Q: What is the target?

A: It is an HPt domain-containing protein from Micrococcaceae. The site is a mostly helical surface, with a hydrophobic patch beside polar and charged residues.

Q: The target sequence is: MSISGSSTEGEGTHQIPALCPAAAAAGTEAGVAFEEIPLVDLLVLQDLETQLAQPAVAKKFALDYIEIWEQRYLNLTNAISGQDLTTALDAAISLKIGSAMVGGLRLARLAEDIESVIRSGSWDKGQLMLACVSDLGHETVARLRQSYLPAG

The starting minibinder, 71 residues long, is: SDEEEKREYLKERRKEIEEEYGPYLGPDRRQEMDRFFDLLSHMGLKAAKEVAEILLKAFKEGLEKIREERQ

Computed backbone of the complex, before any changes:
Amino acid sequence: MSISGSSTEGEGTHQIPALCPAAAAAGTEAGVAFEEIPLVDLLVLQDLETQLAQPAVAKKFALDYIEIWEQRYLNLTNAISGQDLTTALDAAISLKIGSAMVGGLRLARLAEDIESVIRSGSWDKGQLMLACVSDLGHETVARLRQSYLPAG
Amino acid sequence: SDEEEKREYLKERRKEIEEEYGPYLGPDRRQEMDRFFDLLSHMGLKAAKEVAEILLKAFKEGLEKIREERQ
């Protein structure tokens, strides 16, 4: 039902890029379209494995990101709702960097865009972007589970 | 030893962040910092220094943005 319609419609990442108009308007000066940024670049975690004494540490690092994700989203949501600039920046910048380190490049870009929106004082725009953060976060977590982490 | 030198290097890097940015480290940034330093502790000395130079620069830039908004 909802699978055929709105929430999982679809053909890959194209439904995800029905993303925030603010992301498009905030703009990429280099001309890189938001939808051209991969959801997850597994080379990030694979490269991290080469730097670690035990590659399994990279698996743990990605798993911990997944387990922290809901709290990070809640913190961001509460801070934006309360118009708490310092806390909202704390949450948005942390989401940006944490997502980048597990290869969640599209979510990292969205978090960077939210950071900019919040710094400009556009709280209503930031609030509107939270649904996109939730959708993209769930897709990122799902991709990491399916493509990087073992089943189970 | 390399392990002892790595431990001291990472301790100094964390101390520098705490001294300069401590008032601006909210709970999410502090959790991220803890994840960074734990990850670096699992690298060899040379890799830890190379990765730390890149990651902590980006980490500090984020903290600088928070400091600018509070000042």

How do they meet?

A: All structures and binding outcomes here are computed, not measured. The binder's second helix runs from target Asp90 and Arg72 to target Phe61 and Leu52, while its third helix reaches target Met101, Ile93 and Leu89. This design is the first baseline, and any mutant that improves on the baseline replaces it.

Q: How would the binder edit p.His42Leu change engagement with the target?

A: It is predicted to weaken engagement greatly. His42, in helix 2, rests against target Val57 and shares a backbone hydrogen bond with target Ala53. With leucine, the binder has no reliable placement. Leucine could make the same backbone bond, so the contacts leave the loss unexplained.

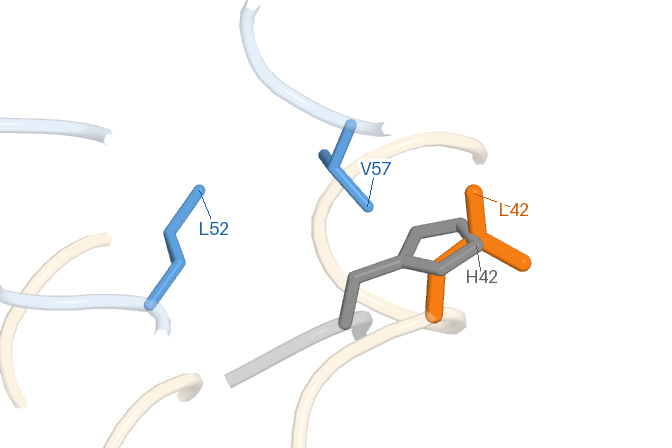
Binder edit p.His42Leu beside target Leu52 and Val57, with the old side chain gray, the new one orange and target residues blue. Only one of the repeated predictions is pictured each time, with dashes for its possible hydrogen bonds; only those that persist from model to model count as bonds in the text.

Q: If p.Phe59Leu were adopted, would it be worth keeping?

A: Yes, predicted binding improves, and this becomes the baseline. Either side chain only grazes target Ile97 from helix 3. Elsewhere, binder Arg29 gains a salt bridge to target Asp90, while binder Lys65 loses both a repulsion from target Lys96 and a bridge to target Glu115. The smaller residue may help indirectly, by letting the helices settle differently.

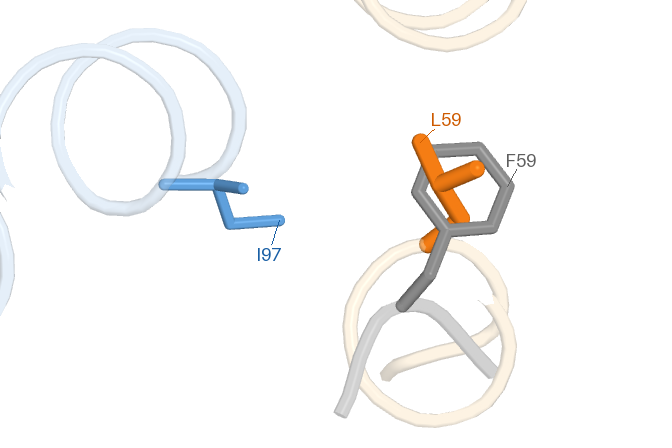
Edit p.Phe59Leu beside target Ile97.

Q: Is p.Phe36Trp/p.His42Met/p.Glu61Gln a good or bad idea for binding?

A: A bad idea; predicted binding drops sharply. In the baseline, Phe36 lies against target Phe61, Ile97 and Met101, His42 meets target Ala53 and Val57, and Glu61 pairs with target Lys96. The mutant finds no dependable fit, and the blame cannot be divided among its edits.

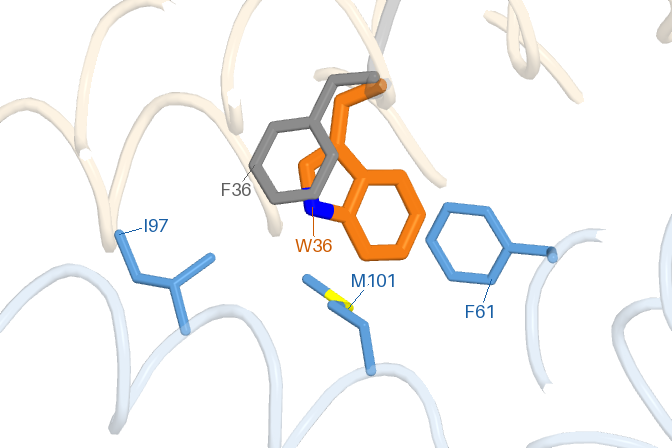
Edit p.Phe36Trp among target Phe61, Ile97 and Met101.

Q: Is p.Phe36Ile likely to strengthen binding?

A: No, it is predicted to be about neutral, so the baseline stays. Isoleucine keeps the contact with target Met101 but gives up those with target Phe61 and Ile97. The aromatic ring's extra reach appears dispensable.

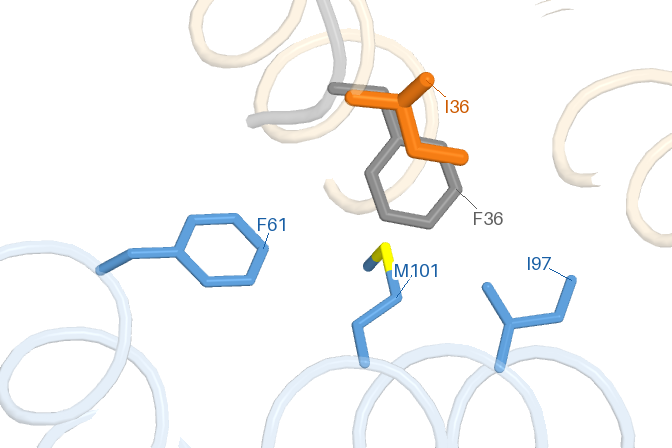
Edit p.Phe36Ile among target Phe61, Ile97 and Met101.

Q: How does p.Gly26Arg fare against the baseline?

A: It fares far worse in the prediction. Gly26 sits in the loop before helix 2, just brushing target Asp90. Arginine might seem a natural partner for that acid, yet no convincing complex forms. The loop may need glycine's small size or backbone freedom.

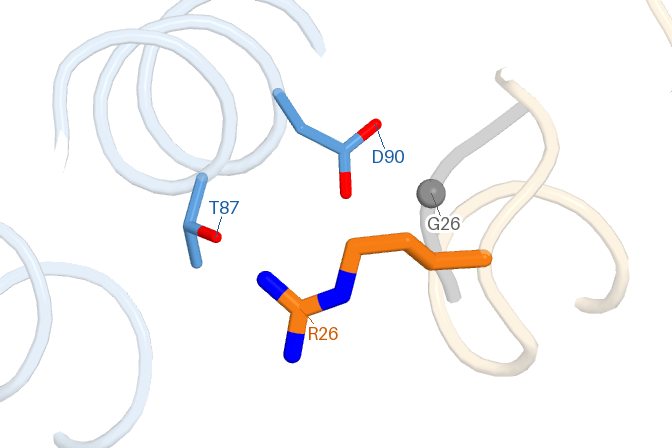
Edit p.Gly26Arg overlaid on the baseline pose, near target Thr87 and Asp90.

Q: How would p.Phe36Ile/p.Glu69Ala change engagement?

A: It strengthens predicted engagement, and both edits enter the baseline. Ile36 again touches only target Met101. Glu69, in helix 3, has no steady partner, whereas alanine settles against target Leu85. Since p.Phe36Ile alone is neutral, the alanine probably makes the difference, at least in this pairing. A methyl group suits a leucine neighbour better than a carboxylate does.

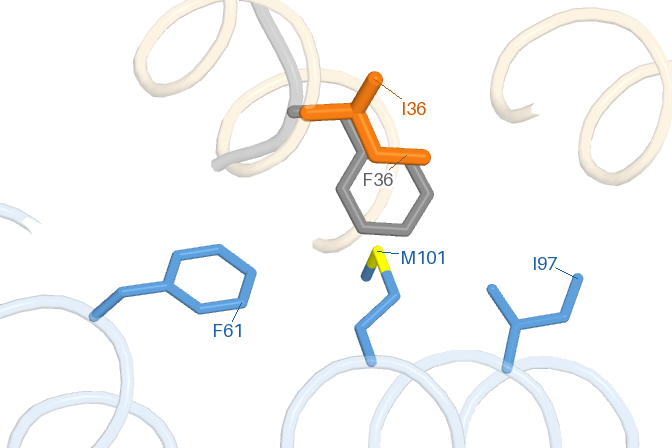
Edit p.Phe36Ile with target Phe61, Ile97 and Met101.

Q: Would p.Gln31Trp/p.Leu39Thr be worth keeping?

A: No, predicted binding declines steeply. Binder Gln31 touches target Ile68 and hydrogen-bonds to target Arg72, while binder Leu39 nestles among target Leu48, Leu52 and Phe61. The mutant cannot be placed with confidence. Tryptophan's bulk, threonine's polarity in a greasy patch, or both could be responsible.

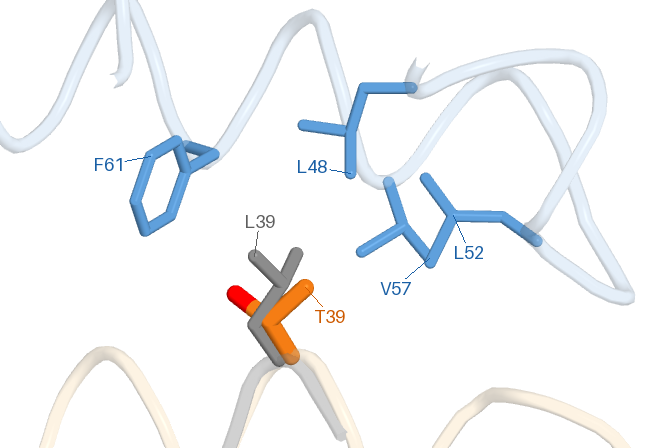
Edit p.Leu39Thr overlaid on the baseline pose, with target Leu48, Leu52, Val57 and Phe61.

Q: And p.Arg35Val/p.Leu55Met, good idea or bad?

A: Bad; modelled binding falls a long way. Arg35, in helix 2, lies along target Phe61 and Tyr65 and hydrogen-bonds to the Phe61 backbone. Valine retains only the packing against Phe61, and binder Gln31 also loses its bond to target Arg72. Binder Met55 touches target Met101 as leucine does. That points toward position 35, without isolating it.

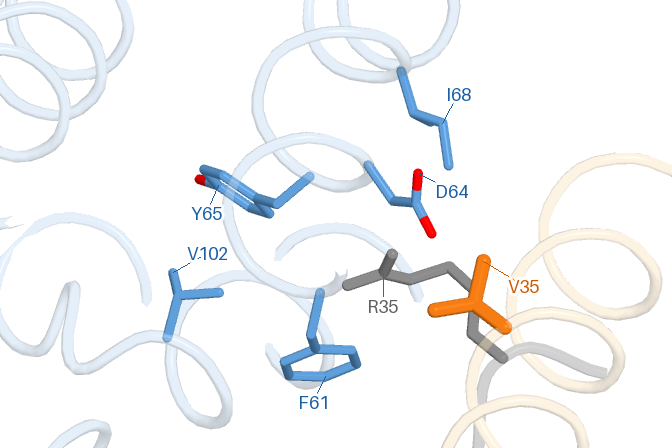
Edit p.Arg35Val near target Phe61, Asp64, Tyr65 and Ile68.

Q: Is p.Gln31Glu/p.Glu32Arg/p.Arg35Ser likely to strengthen binding?

A: No, it is expected to weaken it severely. In the baseline, Gln31 hydrogen-bonds to target Arg72, Glu32 forms a salt bridge with it, and Arg35 holds target Phe61 and Tyr65. The mutant has no trustworthy pose. Arginine at 32 could repel target Arg72, and serine lacks Arg35's reach, but their separate effects are unknown.

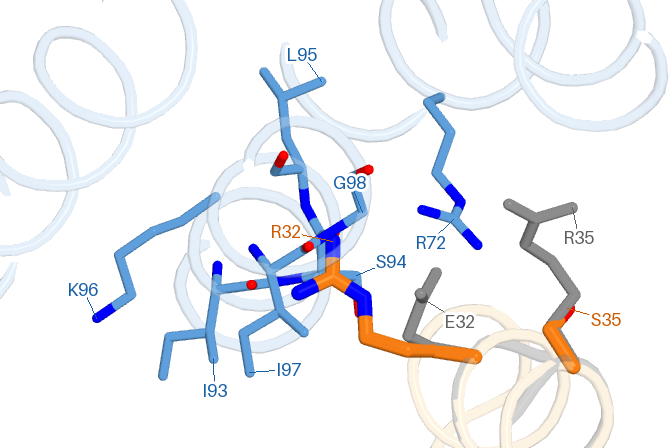
Edits p.Glu32Arg/p.Arg35Ser overlaid on the baseline pose, with target Arg72, Ser94 and Ile97.

Q: How does p.Ile66Leu compare with the baseline?

A: It is predicted to fare worse. Ile66, in helix 3, contacts target Leu89 and Ile93. Leucine keeps the first but trades the second for target Thr86. The two side chains are the same size, so branching seems to matter, here steering the residue away from a hydrophobic partner.

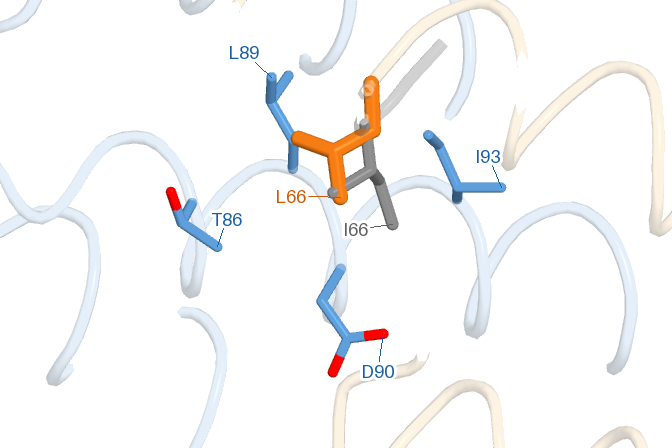
Edit p.Ile66Leu among target Thr86, Leu89, Asp90 and Ile93.

Q: What would p.His42Arg/p.Leu55Phe do to engagement?

A: It greatly weakens computed engagement. Arg42 still touches target Val57 but lacks the backbone bond to target Ala53, and neighbouring binder Met43 parts from target Gln51. Phe55 keeps leucine's contact with target Met101. The end of helix 2 may be loosening, through either edit.

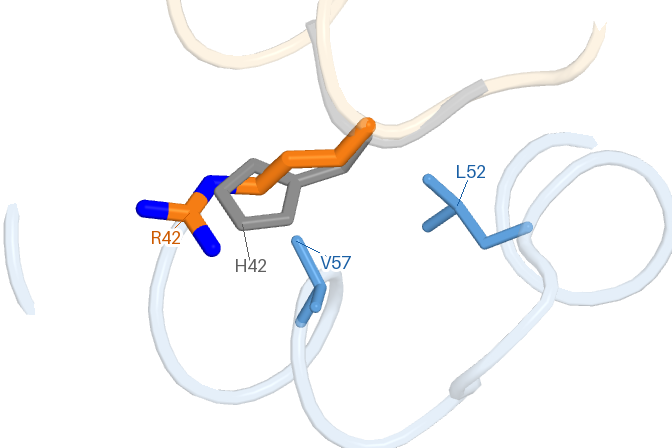
Edit p.His42Arg beside target Leu52 and Val57.

Q: If p.Arg29Met/p.Gly62Met were adopted, would it be worth keeping?

A: Not especially; predicted binding barely changes, and the baseline stands. Met29, early in helix 2, preserves the backbone bonds to target Asp90 and Ser94 and still touches target Ile93, but its other packing moves to target Ile97. In helix 3, Gly62 only skims target Ile93, whereas methionine covers target Ile93, Lys96 and Ile97. More contact need not make a better design.

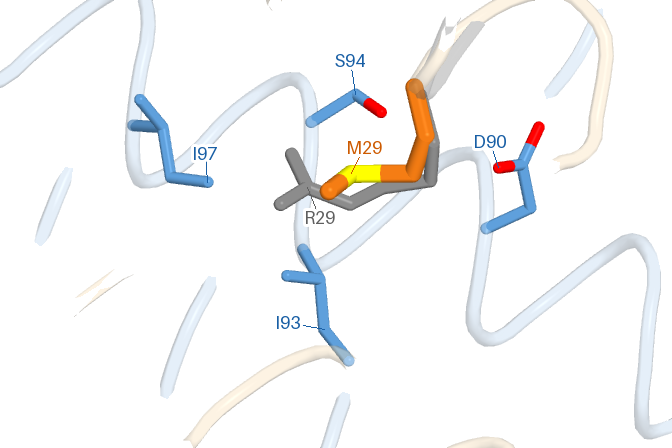
Edit p.Arg29Met with target Asp90, Ile93, Ser94 and Ile97.

Q: Is p.Gln31Ile/p.Arg35Tyr a good or bad idea?

A: A bad one; predicted affinity drops heavily. Ile31 cannot make glutamine's hydrogen bond to target Arg72 and hardly reaches target Ile68. Tyr35 lies against target Phe61, Asp64 and Ile68, but lacks arginine's bond to the Phe61 backbone and its contact with target Tyr65. The new packing apparently fails to repay these losses.

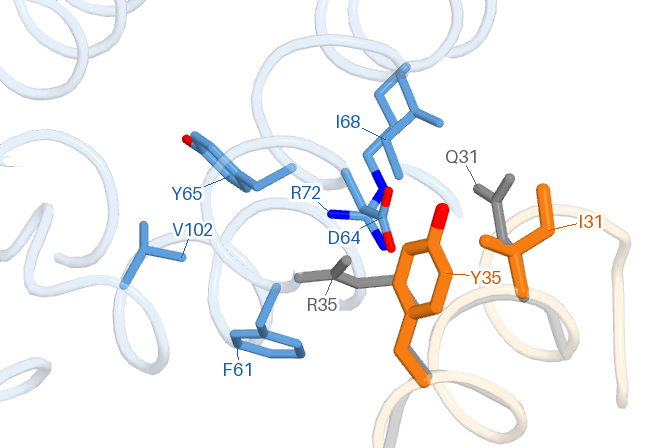
Edits p.Gln31Ile/p.Arg35Tyr near target Phe61, Asp64, Tyr65, Ile68 and Arg72.

Q: Is p.Leu39Gly likely to strengthen binding?

A: No, predicted binding is far weaker. Glycine removes the side chain that fills the space between target Leu48, Leu52 and Phe61, and no settled complex remains. This suggests Leu39 is a hydrophobic anchor, though glycine may also destabilize helix 2.

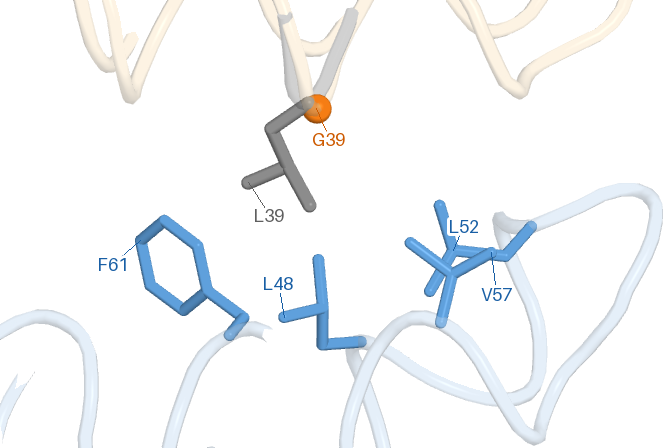
Edit p.Leu39Gly overlaid on the baseline pose, with target Leu48, Leu52, Val57 and Phe61.

Q: How does p.Gln31Ala/p.Ala58Arg fare?

A: Far worse than the baseline, as modelled. Ala31 loses glutamine's hold on target Ile68 and Arg72. In helix 3, Ala58 lightly touches target Ile97, whereas arginine grazes target Gln51, and the whole binder shifts. Binder Arg35 gains a salt bridge to target Asp64, evidently too little to compensate. Either edit could drive the movement.

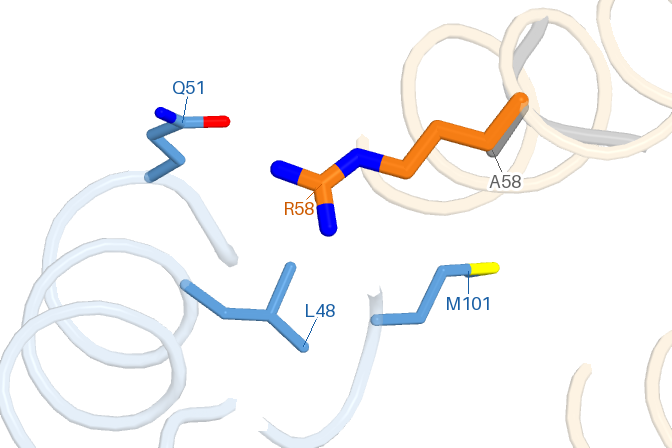
Edit p.Ala58Arg near target Leu48, Gln51 and Met101, with the old binder overlaid on the new pose.

Q: How would p.Arg29Leu/p.Met33Arg/p.Arg70Met change engagement?

A: It strengthens predicted engagement, and all three edits join the baseline. Like arginine, Leu29 sits against target Asp90, Ile93 and Ser94, keeping the backbone bond to Asp90 but not to Ser94. Position 33 has no stable target contact either way, and Met70 stays on target Thr86. Elsewhere, binder Gly26 gains a backbone bond to target Asp90, binder Asp28 a salt bridge to target Arg72, and binder Ala47 a contact with target Gln51. The benefit may come from this reseating, with no single edit earning the credit.

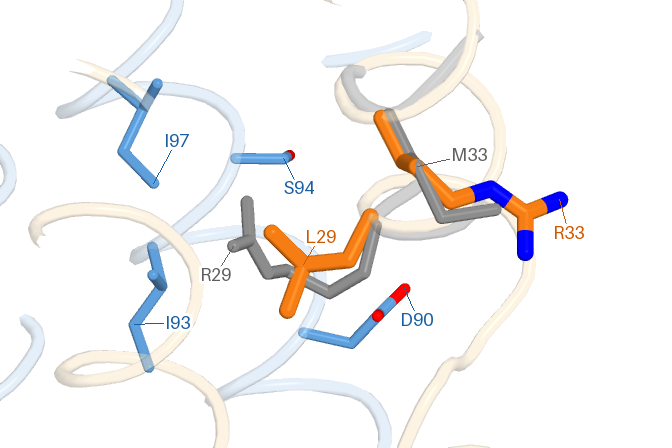
Edits p.Arg29Leu/p.Met33Arg with target Asp90, Ile93, Ser94 and Ile97.

Q: Would p.Gln31Ile/p.His42Lys/p.Ile54Thr be worth keeping?

A: Not especially; predicted binding holds about steady, and the baseline is unchanged. Ile31 loses the hydrogen bond to target Arg72, and binder Asp28 loses its salt bridge there. Lys42 preserves histidine's contacts with target Ala53 and Val57, while position 54 has no steady target partner before or after. Tolerance of Ile31 here hints that tyrosine is the larger problem in p.Gln31Ile/p.Arg35Tyr, although the backgrounds differ.

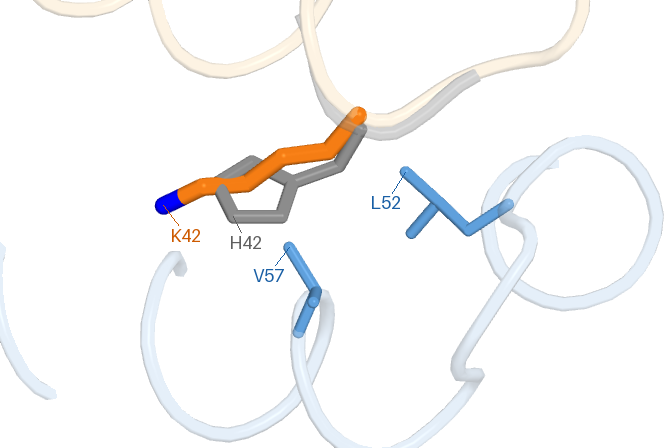
Edit p.His42Lys beside target Leu52 and Val57.

Q: Which design is best overall?

A: The one carrying p.Arg29Leu/p.Met33Arg/p.Phe36Ile/p.Phe59Leu/p.Glu69Ala/p.Arg70Met. It is predicted to bind far better than the start, with a confidently modelled interface. Its sequence is: SDEEEKREYLKERRKEIEEEYGPYLGPDLRQERDRIFDLLSHMGLKAAKEVAEILLKALKEGLEKIREAMQ

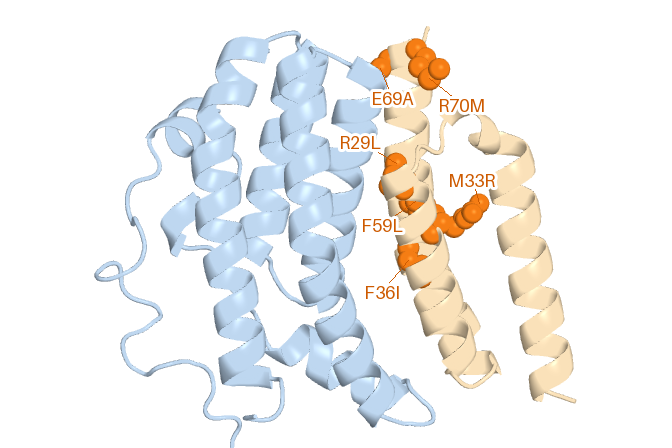
The whole final complex, with the target pale blue, the binder pale orange and side chains that differ from the start as orange spheres.

Q: What does this target want from a binder?

A: The predictions favor an interface carried by helix 2, with Leu39 in the patch formed by target Leu48, Leu52 and Phe61, and Arg35 both packing and hydrogen-bonding at target Phe61. Every mutant replacing either fares far worse, though Arg35 never changes alone. At binder position 36, isoleucine against target Met101 suffices.

At one end of that helix, they favor Gly26 and Leu29 beside target Asp90, with Asp28, Glu32 and the sometimes replaceable Gln31 around target Arg72. At the other, they favor a residue 42 that preserves the backbone bond to target Ala53, as histidine does and lysine can. In helix 3, they favor Leu55 on target Met101, Ile66 on target Leu89 and Ile93, and the smaller Leu59 and Ala69.

They argue against arginine at binder position 26, leucine at 42 or 66, shrinking Leu39, and assuming that added bulk will improve the fit.